The target was photosystem II extrinsic protein V from Synechococcus sp.: AELTAETRTVKLNPQGDNVTLSLKQVAEGKQLFAYACGQCHVGGITKTDPNVGLDPEALALATPPRDSVESLVDYLHNPTTYDGEREISELHPSTKSTDIFPKMRNLTEDDLVAISGHILLQPKIVGTKWGGGKIYY

The starting binder was a nanobody of 122 residues: QVQLVESGGALVQPGGSLRLSCAASGFSISDYLMRWYRQAPGKEREWVAGINSDGSRTSYEDSVEGRFTISRDDARNTVYLQMNSLKPEDTAVYYCTKFGVDPSTGELVIYWGQGTQVTVSS

Modelled complex:
């Protein structure tokens, strides 16, 4: 899909405001996602739990919903279980668990925004292939 | 038009306390998750604490949890960081932040205040 301003427009916050990712943010998000997240999330899946990926439906149904830049950046600072009941920074990469997950240590807020943008952008570029591409042959 | 102005930074001894304020203008904080960051000499800015829009959820970086408390007063459009049991490692410029939209491009920007200096030394 073409990287028009419309394609690069994603949800900013839970209130439903939108924001356009710059071309720089798109390029950086791709690289940073591969660096920090790719071991478990290549293609938008979750290797440790194939039933809960990074597809739009899974993000929207999380508690709190994680389908905006603001909410994804919040998750990367303080990850929680899918139902929102427990903090899991000892089990999931985050900026508060950099002793366990050193790839998170030097990620700036701009970097986290770019990573979050990549996650939200992928369904708009590759559609249902993001999150595992559940087509059997 | 969006401004964030931090205040309350000072020189304090180890074990001391400070209360930082972040006064917002040009928007209402009541609609937004607000965050504190800090930048120590020679280091990148790091996230310290966050508080969601209704104040029901707070989160903290591990080294400050139990010592720092983020709070909000939406009527005064102000976010606070109460810092207790201060250590030399807490020496930094402290910033509050908000995500926003550049009105000329529609692109995401992060608004930062000017910062307030906290120095913990004997």
């Amino acid at each position: 899909a073409e990287l028009t301003a419309e394609t690069r427009t994603v949800k900013l916050n839970p209130q439903g405001d939108n924001v356009t990712l710059s071309l720089k943010q798109v390029a950086e998000g791709k690289q940073l996602f591969a660096y920090a997240c790719g071991q478990c999330h290549v293609g938008g899946i979750t290797k440790t739990d194939p039933n809960v990926g990074l597809d739009p439906e899974a993000l929207a149904l999380a508690t709190p919903p994680r389908d905006s830049v603001e909410s994804l950046v919040d998750y990367l600072h303080n990850p929680t279980t899918y139902d929102g009941e427990r903090e899991i920074s000892e089990l999931h990469p985050s900026t508060k668990s950099t002793d366990i997950f050193p790839k998170m240590r030097n990620l700036t807020e701009d970097d986290l925004v770019a990573i979050s943008g990549h996650i939200l952008l992928q369904p708009k570029i590759v559609g249902t292939k993001w999150g595992g591409g559940k087509i059997y042959y | 038009q969006v401004q964030l102005v931090e205040s309350g930074g000072a020189l304090v001894q180890p074990g001391g306390s400070l209360r930082l304020s972040c006064a917002a203008s040009g928007f209402s904080i009541s609609d937004y998750l607000m965050r504190w960051y800090r930048q120590a000499p020679g280091k990148e800015r790091e996230w310290v604490a966050g508080i969601n829009s209704d104040g029901s959820r707070t989160s903290y970086e591990d080294s400050v949890e139990g010592r720092f408390t983020i709070s909000r007063d939406d009527a005064r459009n102000t976010v606070y960081l109460q810092m207790n049991s201060l250590k030399p490692e807490d020496t930094a410029v402290y910033y509050c932040t908000k995500f926003g939209v550049d009105p000329s491009t529609g692109e995401l920007v992060i608004y930062w205040g000017q910062g307030t200096q906290v120095t913990v030394s004997s």

Numbering runs sequentially along each chain, without an antibody scheme. All structures were computed, and every effect on binding was judged from the modelled interface rather than measured.

The site combined helical target residues, including V69, E70, V73, D74, E109 and V113, with a strand around V19 and T20 and a loop bearing L12, N13 and Q15. Binder F99 and L108, in CDR3, covered a hydrophobic patch, while binder R35 and Y37 bonded to the acidic target E109.

The first design, I110T, seemingly left predicted affinity about where it started and was not kept. In CDR3, isoleucine had rested against target E109 and D110, whereas the smaller threonine only grazed D110. That packing appeared dispensable in this background.

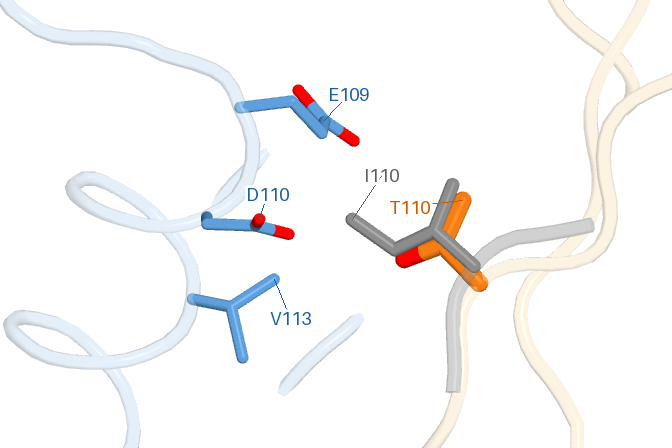
I110T is shown with the old side chain gray, the new one orange, and target E109, D110 and V113 blue. The close-ups each come from a single predicted structure, whose polar contacts are dashed; only those that persist from model to model count as bonds in the text.

With D31N+R57Y, predicted engagement of the target intensified, making this the best design so far. In CDR1, the backbone hydrogen bond of residue 31 moved from target Q15 to N13. In CDR2, arginine had merely brushed target P64, but tyrosine hydrogen-bonded to target N78. Binder S53 and S59 also gained bonds to target Q15 and D74, respectively. The richer polar network may explain the gain, though neither swap can be credited alone.

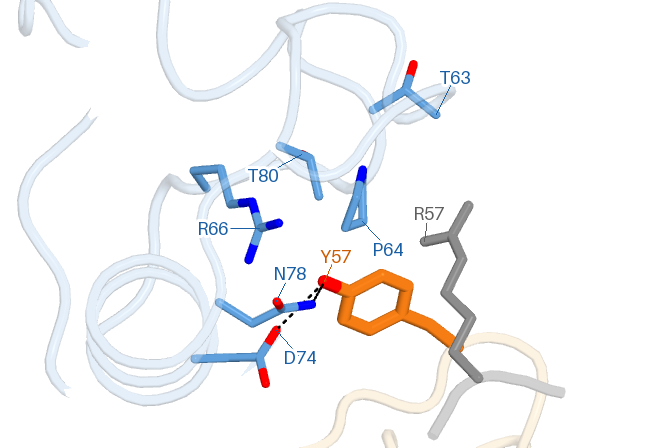
R57Y is shown with target P64, R66, D74 and N78.

The prediction for N31Y+L33Y was a neutral change, and neither swap was kept. Both CDR1 positions retained their backbone bonds. Binder Y31 added packing against target Q15, and binder Y33 reached beyond target E70 and D74 to P14 and S71. Losses elsewhere, including the bond from binder S53 to target Q15, may have offset these additions.

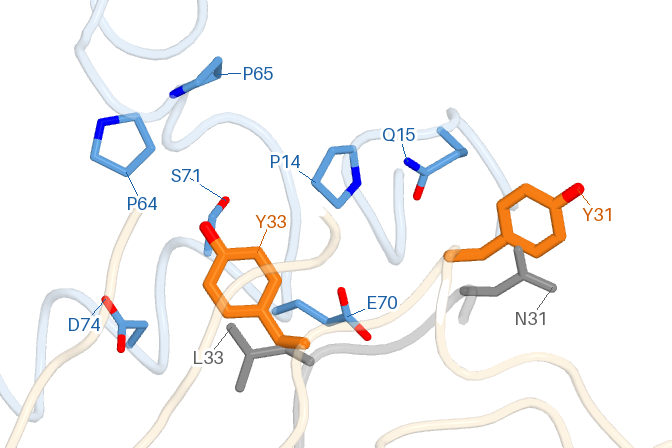
N31Y+L33Y is shown with target P14, Q15, E70, S71 and D74.

Against the target, Y57N+F99N made for a far worse predicted binder. The variant could not be placed reliably, leaving its contacts unknown. Binder Y57 had bonded to target N78, and binder F99 had covered target L12, V69, V73 and V113. A small polar amide would plausibly suit that greasy patch poorly, but the two effects were not separated.

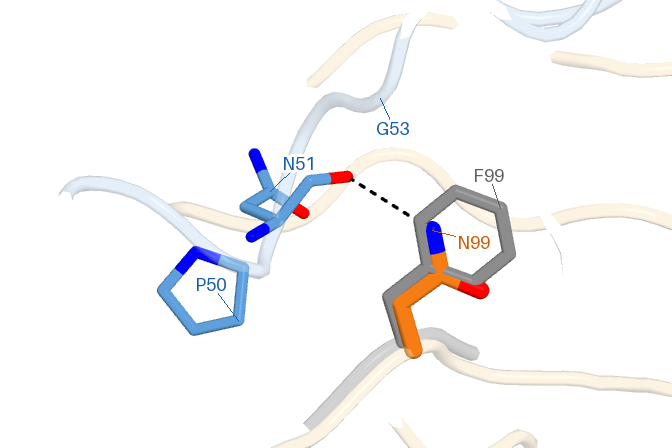
F99N is shown near target P50, N51 and G53, with the old binder laid onto the new pose.

N31D+S53G was likely a large setback for modelled binding. The backbone bond of binder residue 31 returned from target N13 to Q15, and glycine in CDR2 lacked serine's bond to target Q15. The salt bridge between binder R35 and target E109 also vanished, suggesting that the disturbance spread beyond the swapped positions.

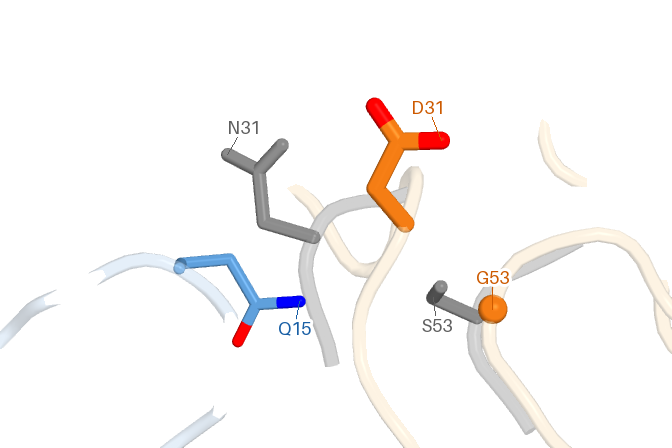
N31D+S53G is shown near target Q15, with the old binder laid onto the new pose.

The R35N variant's predicted affinity seemed lower than that of the best design so far. From CDR1, arginine had bonded to the target E70 backbone, lain against target V73 and paired with target E109. The shorter, neutral asparagine managed only a hydrogen bond to E109, so reach and charge probably both mattered.

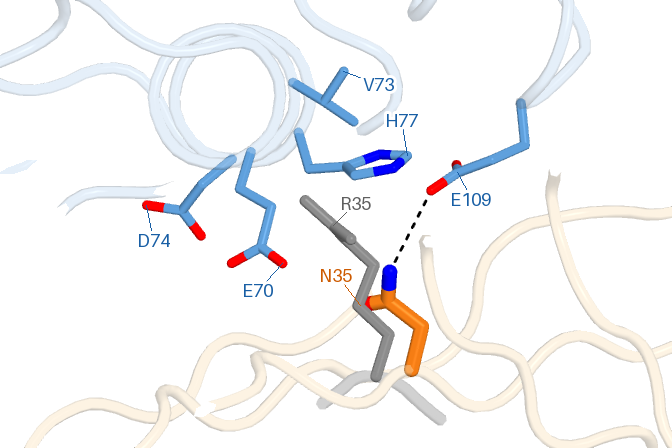
R35N is shown with target E70, V73 and E109.

With T97K, computed engagement waned sharply. Threonine, at the base of CDR3, had made no lasting target contact, and the lysine variant had no dependable placement. The contacts therefore did not explain the loss.

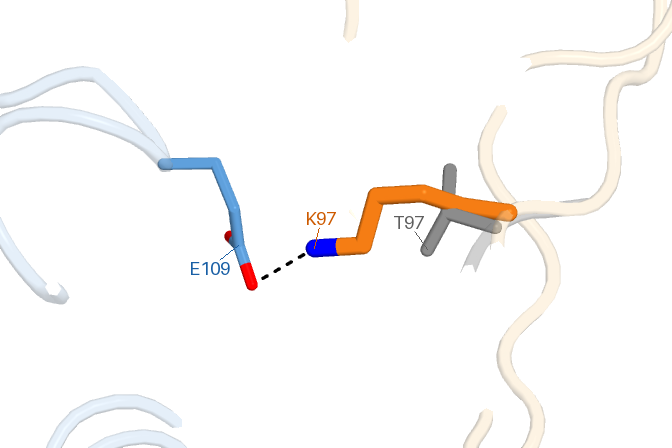
T97K is shown with target E109.

For L33F, the prediction was a large improvement, and the swap was carried forward. Like leucine, phenylalanine lay against target E70 and D74 and kept a backbone bond to E70. No new partner accounted for the gain, although the broad, flat ring may have fitted the same surface more closely.

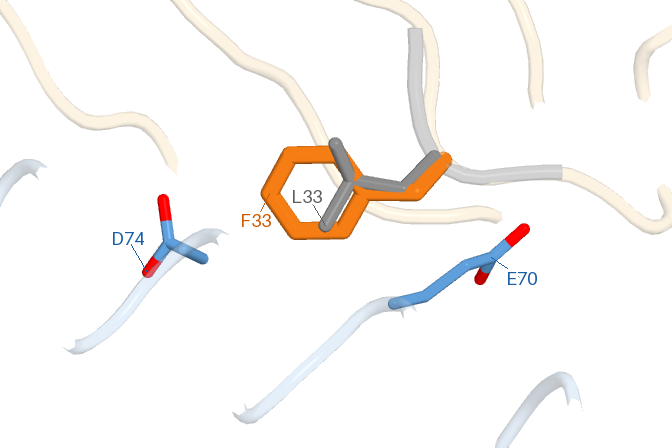
L33F is shown with target E70 and D74.

G106I+I110Y made for a much poorer predicted binder, with no trustworthy arrangement on the target. In CDR3, glycine had formed a backbone-to-backbone bond with target T20, while binder I110 by now touched target V113 as well as E109 and D110. Either bulkier replacement might have upset the seating of the loop.

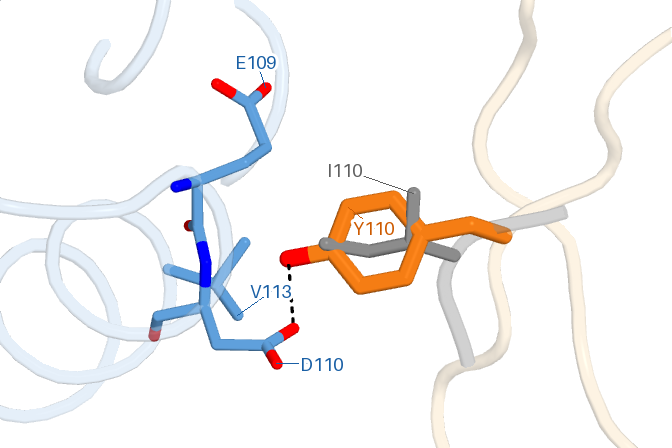
I110Y is shown with target E109, D110 and V113.

R35Y+G106L was predicted to be a severe setback. Tyrosine removed the charge that had paired with target E109, and leucine replaced the flexible glycine beside target T20. No reliable complex emerged, and the blame could not be divided.

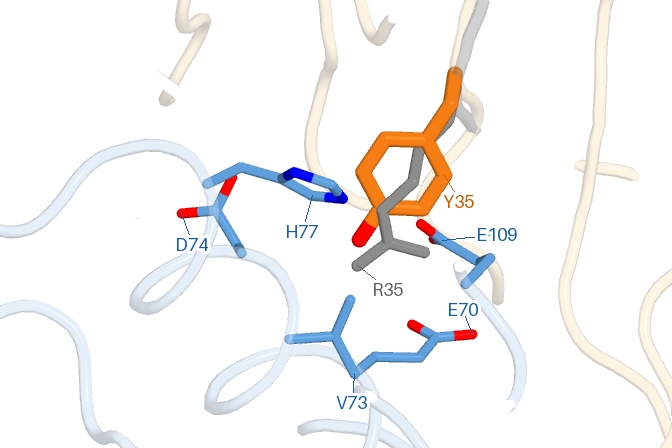
R35Y is shown with target E70, D74 and E109.

I110T, now made in the design carrying N31, F33 and Y57, appeared to lower predicted affinity greatly. Threonine held none of isoleucine's contacts with target E109, D110 and V113, and binder R35 and Y37 lost their respective bonds to target E70 and H77. The same swap had been neutral at the start, perhaps because isoleucine had not then reached target V113. A swap's effect can depend on the sequence around it.

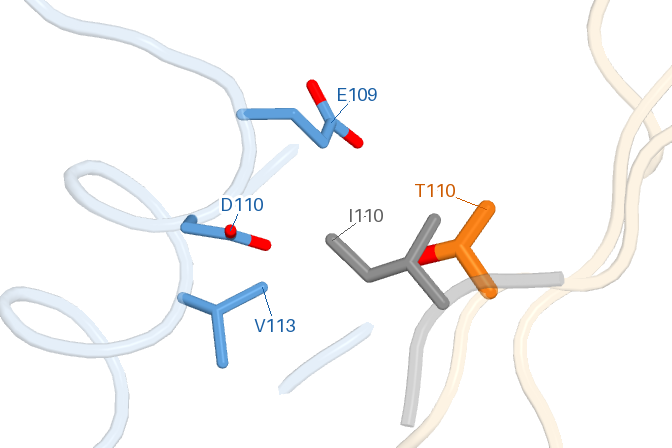
I110T is shown beside target E109, D110 and V113.

Modelled engagement by the R35Y+V101L variant fell steeply. In CDR3, leucine touched target V19 as valine had. Tyrosine preserved arginine's bond to the target E70 backbone but could not form its salt bridge with target E109. The missing charge was a plausible cause, consistent with R35N, although V101L may have contributed.

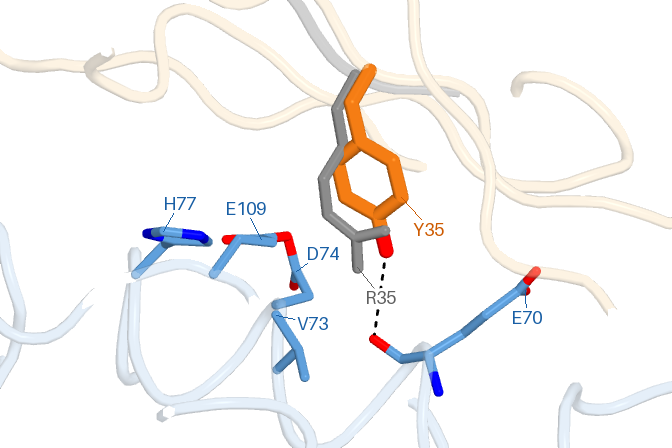
R35Y is shown beside target E70, V73, H77 and E109.

The computed verdict on I110Q was a major setback. The variant found no convincing position on the target. Glutamine's polar amide may have been a poor substitute for the branched hydrocarbon that had fitted against target E109, D110 and V113.

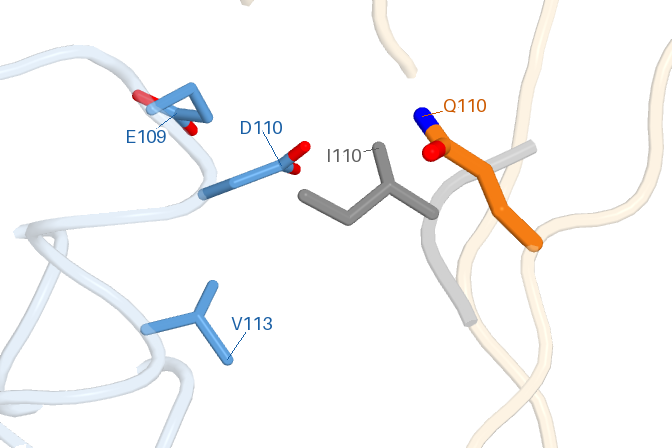
I110Q is shown with target E109, D110 and V113.

F33K made for a far weaker binder in the prediction, and its placement was uncertain. Lysine might look a natural partner for the acidic target E70 and D74, but leucine and phenylalanine had both packed against those residues. The position apparently needed a packing surface more than an opposite charge.

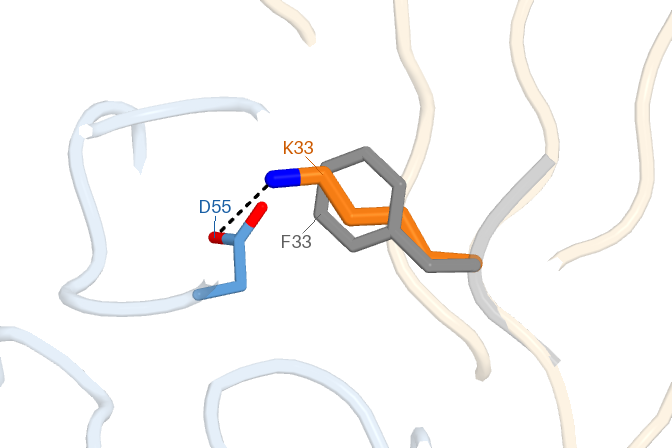
F33K is shown near target D55, with the old binder laid onto the new pose.

F99L was likely an improvement in modelled binding and became the best design so far. Leucine kept contact with target V69, E70 and V113, gave up V73 and E109, and picked up L12. Binder R35 regained target V73, and the backbone of binder L108 bonded to target Q25. A smaller side chain that remained hydrophobic may have let its neighbours settle more closely.

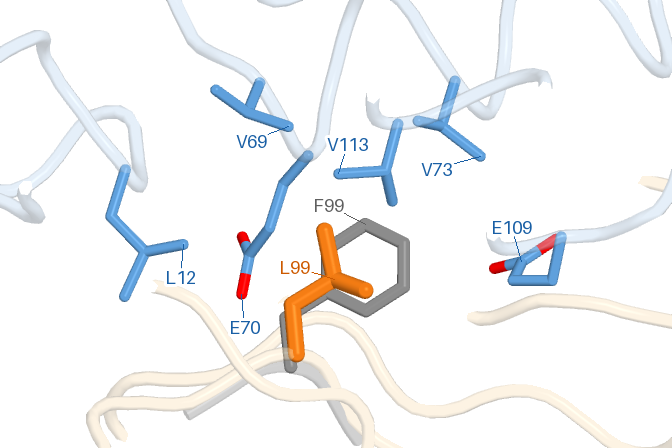
F99L is shown with target L12, V69, E70, V73, E109 and V113.

With N31Y alone, predicted affinity appeared far lower. Tyrosine retained the backbone bond to target N13 and added contact with target Q15, but binder L108 parted from target V69 and binder W112 from target E109. The ring may have shifted the binder at a cost elsewhere. Its earlier neutral result had come alongside L33Y and in a different background.

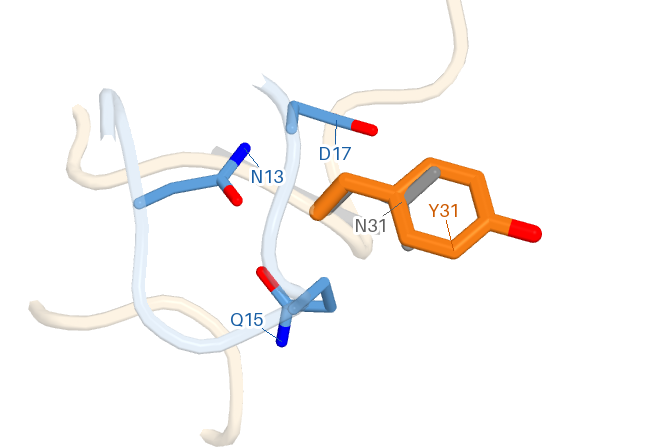
N31Y is shown with target N13, Q15 and D17.

Predicted engagement by the G106R variant persisted essentially unchanged, and glycine was retained. The bond to target T20 survived, as it required only backbone atoms, while contacts elsewhere were both gained and lost. Glycine was thus apparently not essential here.

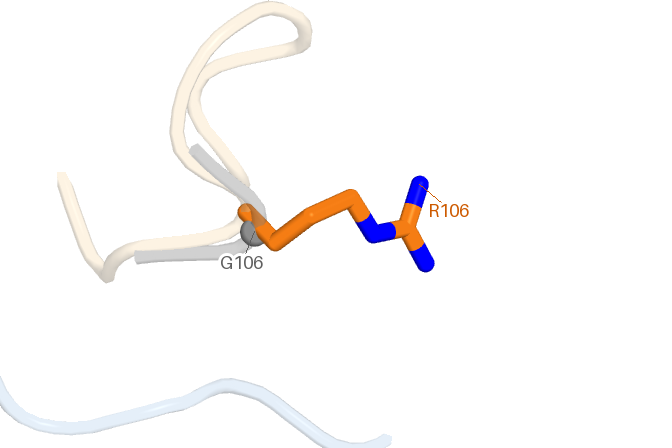
G106R is shown with no target residue close enough to be drawn.

The prediction for N31D+L99F was a setback. Aspartate kept the backbone bond to target N13 but brought a negative charge near target D17. Phenylalanine recovered target V73 and E109, while binder L108 lost its bond to target Q25. Undoing the favorable F99L could account for the decline, possibly compounded by charge repulsion.

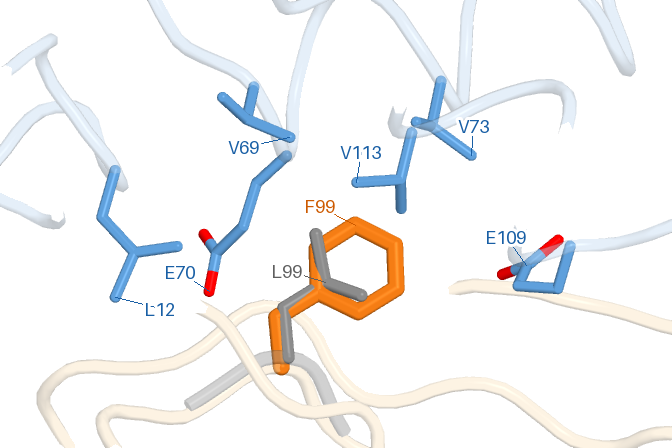
L99F is shown with target L12, V69, V73, E109 and V113.

The best design overall, predicted to bind far better than the start, carried D31N+L33F+R57Y+F99L: QVQLVESGGALVQPGGSLRLSCAASGFSISNYFMRWYRQAPGKEREWVAGINSDGSYTSYEDSVEGRFTISRDDARNTVYLQMNSLKPEDTAVYYCTKLGVDPSTGELVIYWGQGTQVTVSS

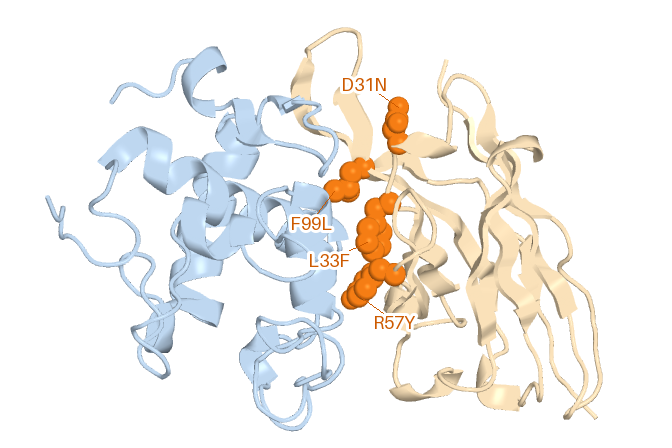
The final complex is shown with the target pale blue, the binder pale orange and the side chains that differ from the start as orange spheres.

The predictions favored a binder that covered target L12, V19, V69 and V113 with aliphatic side chains, supplied by binder L99, V101, L108 and I110, and that paired its CDR3 backbone with target T20. On the acidic helices, they favored phenylalanine at binder position 33 against target E70 and D74, and a long, positive arginine at 35, joined by binder Y37, against target E109. Around this centre, the preferred binder used neutral hydrogen-bonding residues, N31, S53, Y57 and S59, to meet target N13, Q15, D74 and N78.

The binder changes to avoid were loss of arginine at 35, lysine at 33 or 97, tyrosine alone at 31 and, once the interface had improved, a polar side chain at 110. Extra contacts at a swapped position did not by themselves ensure stronger predicted binding.